# Mutating a minibinder against Frankia DNA recombination-mediator protein A

The target is DNA recombination-mediator protein A from Frankia, possibly a single domain of it.

Target sequence: MVIVGVTGHRGLTGDQARYVAAQARRLLTPLADTGFAGITCLAEGADTVFADVVLALGGRLISVIPSDGYRDFQPAAHRRDFDRLLRCSAEVRRQDRPAPDLASLMAASRALVDASDRIIAVWDGLPARGYGGTADVVDYARLRRRPVQIIWPAGAVRRPAGPGAEAGRPPPAG

Starting binder: MSEFEKDAKELKGILEFYGYYGLNPDYLIKQMKKFAKKYGLESVKEVYEEIREEAEDEEQREALEELWEEFKEAVEESQ

Here is the predicted structure of the unmutated complex.
Amino acid sequence: MVIVGVTGHRGLTGDQARYVAAQARRLLTPLADTGFAGITCLAEGADTVFADVVLALGGRLISVIPSDGYRDFQPAAHRRDFDRLLRCSAEVRRQDRPAPDLASLMAASRALVDASDRIIAVWDGLPARGYGGTADVVDYARLRRRPVQIIWPAGAVRRPAGPGAEAGRPPPAG
Amino acid sequence: MSEFEKDAKELKGILEFYGYYGLNPDYLIKQMKKFAKKYGLESVKEVYEEIREEAEDEEQREALEELWEEFKEAVEESQ
Repeated sequence: MVIVGVTGHRGLTGDQARYVAAQARRLLTPLADTGFAGITCLAEGADTVFADVVLALGGRLISVIPSDGYRDFQPAAHRRDFDRLLRCSAEVRRQDRPAPDLASLMAASRALVDASDRIIAVWDGLPARGYGGTADVVDYARLRRRPVQIIWPAGAVRRPAGPGAEAGRPPPAG
Repeated sequence: MSEFEKDAKELKGILEFYGYYGLNPDYLIKQMKKFAKKYGLESVKEVYEEIREEAEDEEQREALEELWEEFKEAVEESQ
């Protein structure tokens, strides 16, 4: 059974979410007849769009929960979708970590990549806003020699400045 | 590591996550209140100031400052 992992941005516009869903469906449909699993942390945005496509195609959903408190730290608007997708998961993998911090998120992302045969990245190609962002997960996936397929609408821009904005961030240290 | 140091490290980690992603301020305010009940308001302020000063991004710093104001309001309303 092929396992496809997702990493990607939160805060997708409606148009971006529809584009991502269409592209994810295109990439996953060839796997539907032979069975596949999708693995995700159930975050708002890319994770949720991906998870819904996996379920719509009859795939198995595997969720990775980075820590205690992760659900309650989700935005209120996302909790209904989070709970629904968690209930729809054929398997739930919980990390033994006490708090929803960046280290927990990155540990979950590494576990997700290690479990995957390939990665879909919903990613604008720019550096991570904070440690464990999409770019960092893609770097890890490439280090682990997992194929990465990138989805991003041409000309789209990442969500405007706020917590985690990338403006002025220096290049990763080598 | 003392219980204080462990709890402070945990709170710092959540504050740092919030600074980058701003998920749910109510969850974080609840954690800050829990920490304040156990160790006092000055201890919460010290943890907050450390993370605020370490923020390299003005947007992150502003988000943390907005959170701090919301926390102070929440504490005042509970009196």

Every structure and binding outcome here comes from computation, and none from experiment.

## Step 1: F17M

Binder F17, in helix 1, lies against target F73, P100, D101, L102 and L105. Can methionine replace it?

Result: The mutant ranks worse than the starting design, which remains the baseline. No reliable pose emerges. In this sequence, the rigid ring may steady the interface better than a flexible chain.

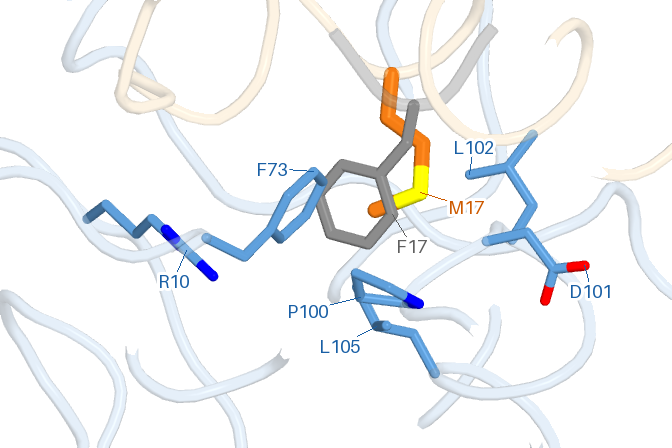
F17M near target F73, P100 and L102, with the old side chain gray, the new one orange and target residues blue. Here and below, any dashes link polar atoms that lie close in one sampled model; some don't hold up in repeat predictions, and the text doesn't count them.

## Step 2: Y20L

Binder Y20, also in helix 1, contacts target L102, R129 and G130. What does leucine do here?

Result: It is expected to hurt badly and is dropped. The binder's placement becomes uncertain, so contacts cannot explain the loss.

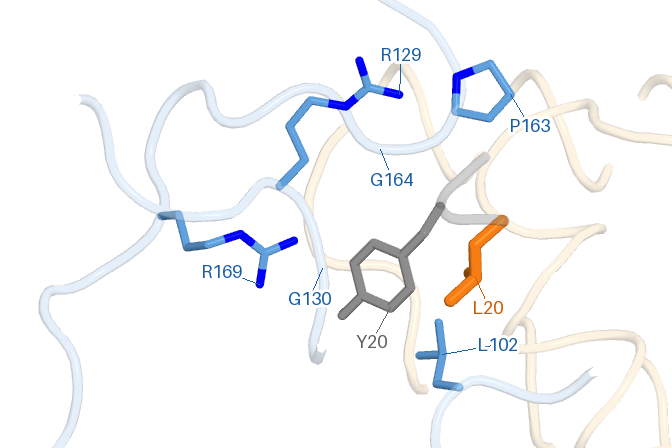
Y20L, laid onto the earlier design's pose, near target L102, R129 and G130.

## Step 3: F17L

How does leucine, hydrophobic but smaller, fare on the target patch that binder F17 covers, from F73 to L105?

Result: Binding is predicted to be weaker, and F17 stays. The pose is again unreliable; like methionine, leucine may be too little support for this version of the interface.

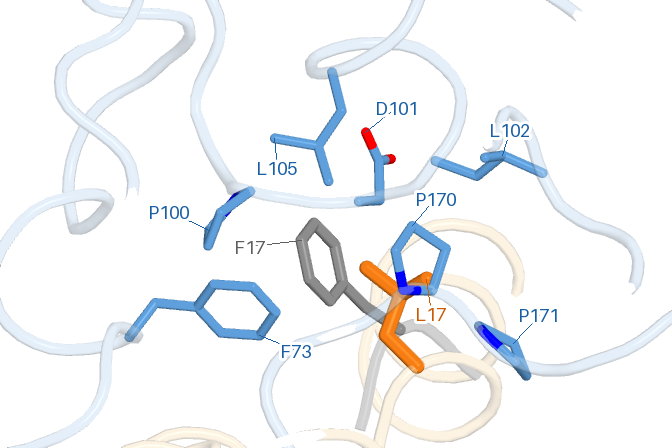
F17L near target F73, P100, L102 and L105.

## Step 4: E16K

Binder E16, in helix 1, rests against target L102. What follows from reversing its charge?

Result: The lysine mutant ranks far worse and is discarded. It has no dependable pose. Repulsion from the arginine-rich target is conceivable, but contact with a leucine does not explain a charge preference.

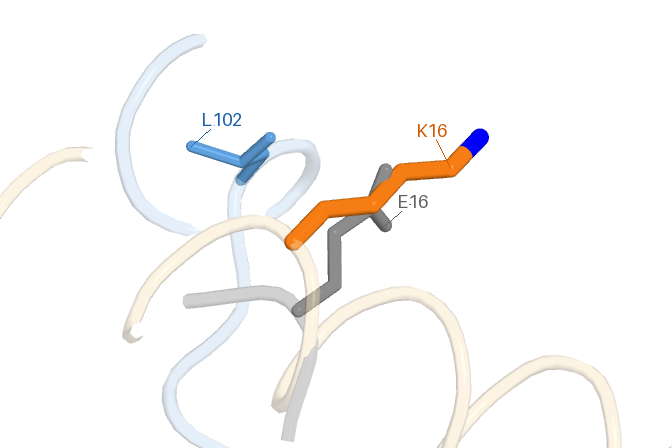
E16K beside target L102.

## Step 5: L23E

Binder L23, in the loop after helix 1, touches target R10, F73 and P75. Does glutamate suit these neighbours?

Result: This is a poorer predicted binder, so the baseline stands. The model cannot place it with certainty. Holding a charge against nonpolar F73 and P75 may cost more than any attraction to R10 repays.

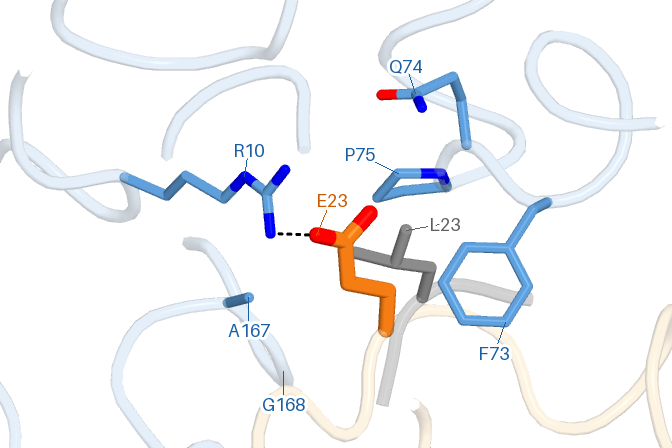
L23E near target R10, F73 and P75.

## Step 6: Q60H

Binder Q60, in helix 4, has no lasting contact with the target. What does histidine change?

Result: The ranking hardly moves, and Q60 is retained. The pose shifts and H60 grazes target R129 and A161, probably too lightly to matter.

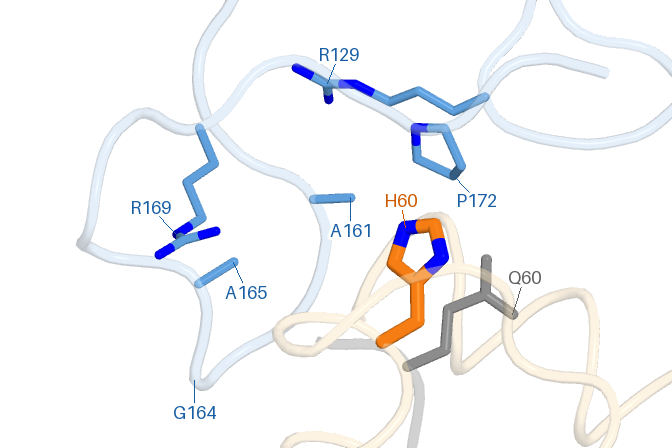
Q60H near target R129 and A161.

## Step 7: Y20V

What happens if binder Y20, against target L102, R129 and G130, becomes valine?

Result: The mutation is expected to help, and Y20V becomes the baseline. V20 keeps L102 and G130 but no longer reaches R129. Since leucine fares so badly, hydrophobicity alone is not the explanation. Valine's shorter shape, branched close to the backbone, may fit where leucine's does not.

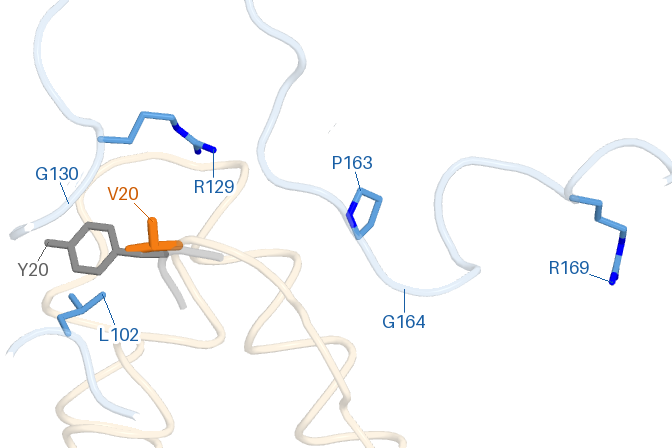
Y20V near target L102, R129 and G130.

## Step 8: L23G

Glycine removes the side chain that binder L23 sets against target R10, F73 and P75. How does the Y20V baseline respond?

Result: It is predicted to bind much more tightly, and L23G is carried forward. G23 only brushes target F73, Q74 and P75. Binder Y21 gains a hydrogen bond to the backbone of target G133, and binder L28 meets F73. Binder N24 loses its packing on F73 and its hydrogen bond to the backbone of target D72.

Glycine allows backbone angles that leucine and glutamate disfavor, so the loop may turn more easily or leave room for neighbours to settle.

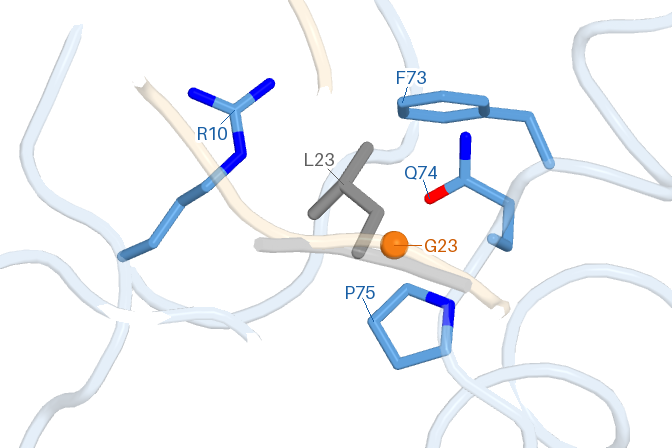
L23G near target R10, F73, Q74 and P75.

## Step 9: A63N

Binder A63, in helix 4, sits against target P163. What is the effect of polar asparagine?

Result: Predicted binding is about the same, and A63 stays. N63 makes no steady contact. Binder N24 recovers its contacts with target D72 and F73, while binder Y21 loses its bond to target G133. These changes may offset one another.

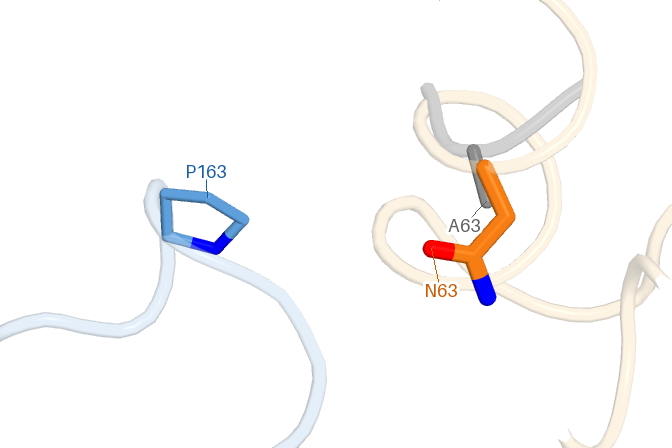
A63N beside target P163.

## Step 10: Y21I

Binder Y21, in helix 1, contacts target R10, L102 and L105 and hydrogen-bonds to the G133 backbone. Can isoleucine stand in?

Result: The two rank about level, so the baseline keeps Y21. The pose shifts, with I21 against target R10 and F73. Binder Y18 leaves target P163, and binder E59 loses both target P160 and its salt bridge to target R129. A different hydrophobic fit may compensate, and the tyrosine's hydrogen bond appears dispensable.

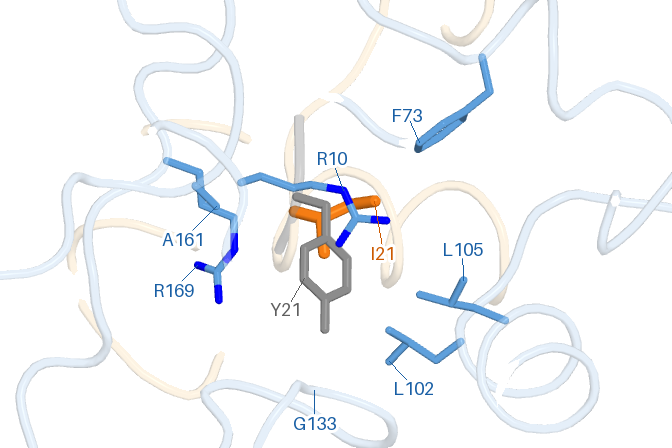
Y21I near target R10, F73, L102, L105 and G133.

## Step 11: E10Q

Binder E10, in helix 1, leans on target A99. Does its charge matter?

Result: Neutral glutamine makes little predicted difference and is not adopted. Q10 still meets A99, as suits a side chain of similar shape. Elsewhere, target R129 loses its salt bridge with binder E59 and a backbone hydrogen bond with binder Q60, at no evident cost.

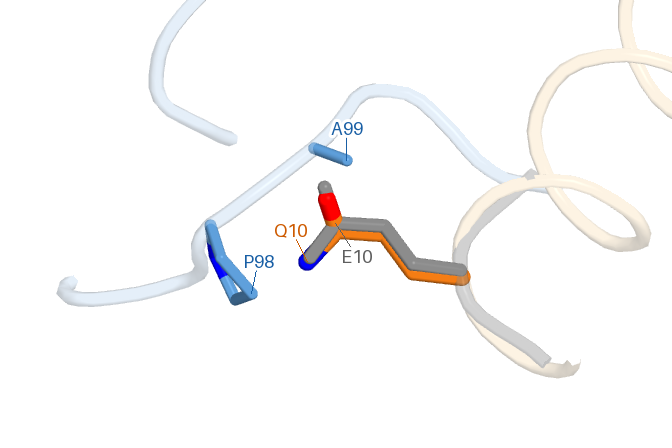
E10Q near target P98 and A99.

## Step 12: E70D

Binder E70, in helix 4, makes no consistent target contact. What does shortening it to aspartate do?

Result: It is expected neither to help nor to hurt, and E70 remains. D70 is also unengaged, which probably explains the tie, although binder N24 regains its packing on target F73.

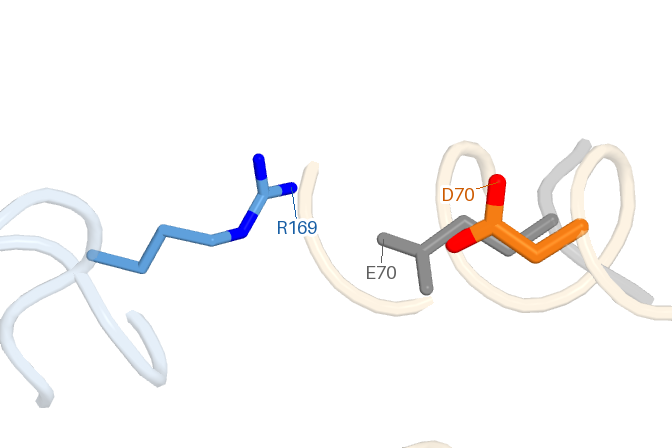
E70D with target R169.

## Step 13: D57N

Binder D57, in a loop, forms a salt bridge with target R129. What if asparagine removes the charge?

Result: The mutant ranks much like the baseline, which is kept. N57 has no persistent contact, and the bridge from binder E59 to R129 disappears too. These pairings may be worth little because water competes for exposed charges.

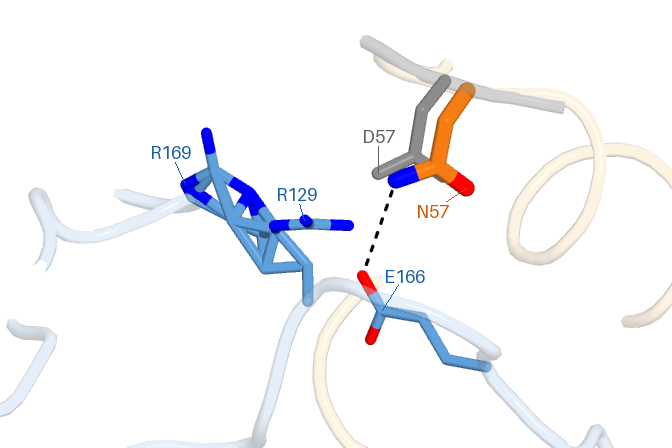
D57N near target R129, E166 and R169.

## Step 14: A63S

Serine adds a hydroxyl to binder A63, which touches target P163. How does it compare?

Result: Predicted binding is essentially unchanged, and alanine stays. S63 skims target G164, and binder Y18 loses P163. Together with A63N, this suggests that contact with P163 contributes little.

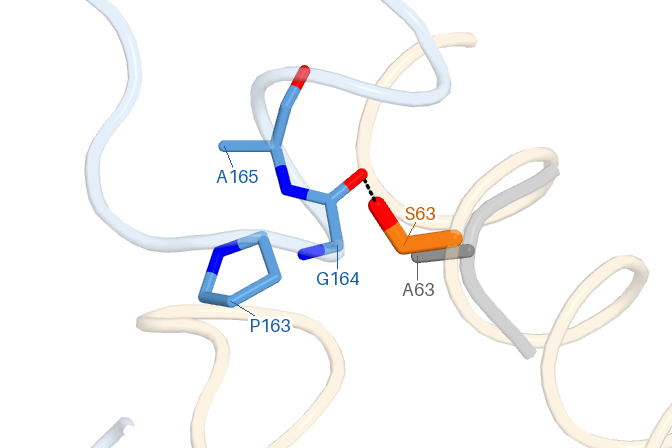
A63S near target P163 and G164.

## Step 15: F17M

Binder F17 still lies against target F73, P100, D101, L102 and L105. What does methionine do in a baseline carrying V20 and G23?

Result: This time it ranks better and joins the baseline. M17 keeps those contacts except L105, while binder Y18 loses target P163. The contacts alone do not explain the reversal from step 1. Perhaps V20 and G23 settle the interface enough for a flexible chain to adapt to the patch, though their separate roles in this are untested.

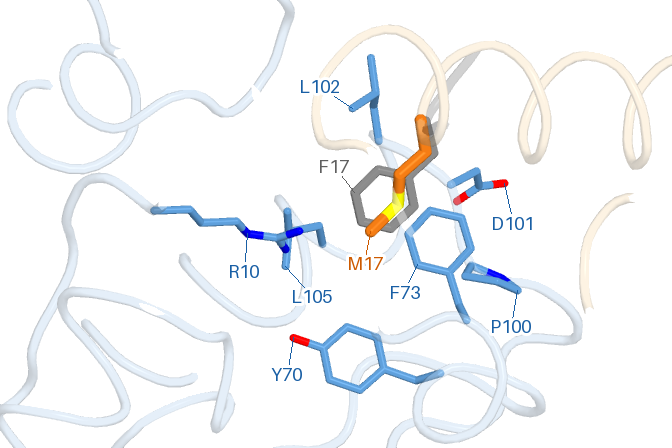
F17M near target F73, P100, D101, L102 and L105.

## Step 16: W68Y

Binder W68, in helix 4, has no stable contact with the target. Does tyrosine alter anything?

Result: The prediction barely changes, and W68 is retained. Y68 also stays clear of the target, so the aromatic swap probably leaves the interface alone.

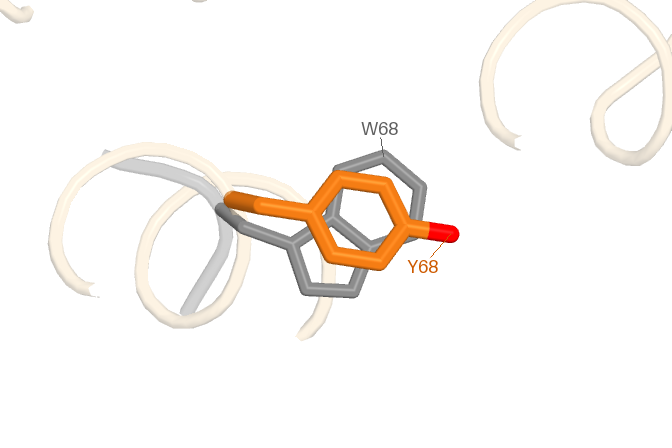
W68Y, with no target residue close enough to be drawn.

## The final design

The best design carries Y20V, L23G and F17M. It ranks far better than the start, and its interface is predicted with confidence.

Final sequence: MSEFEKDAKELKGILEMYGVYGGNPDYLIKQMKKFAKKYGLESVKEVYEEIREEAEDEEQREALEELWEEFKEAVEESQ

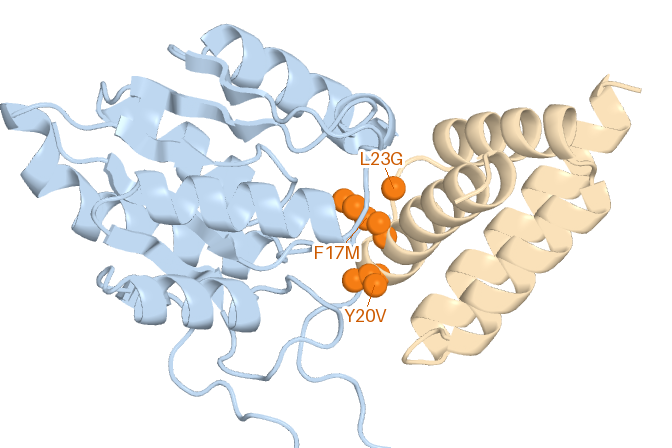
The whole final complex, with the target pale blue, the binder pale orange and the side chains that differ from the start as orange spheres.

## What this target wants

The predictions favor a largely hydrophobic face covering target F73, P100 and L102. Binder M17 reaches all of them. Binder Y18, Y27 and L28 surround F73, while binder N24 makes a backbone-to-backbone hydrogen bond with it. Binder E16, V20 and Y21 gather around target L102, and binder E10 and I14 cover target A99. Of these binder positions, 14, 18, 24, 27 and 28 are never mutated, so their preferences are unknown.

Binder position 20 does best with compact valine, and loop position 23 with glycine. Position 17 favors a large hydrophobic residue: phenylalanine in the starting design, methionine once V20 and G23 are present. Position 21 accepts tyrosine or isoleucine. The tested changes at 10, 57, 60, 63, 68 and 70 matter little, even when they remove salt bridges to target R129.

The predictions argue against lysine at 16, leucine at 17 or 20, and glutamate at 23. Each is tested only in the starting design, however, and F17M shows that a mutation's predicted effect can reverse once its neighbours change.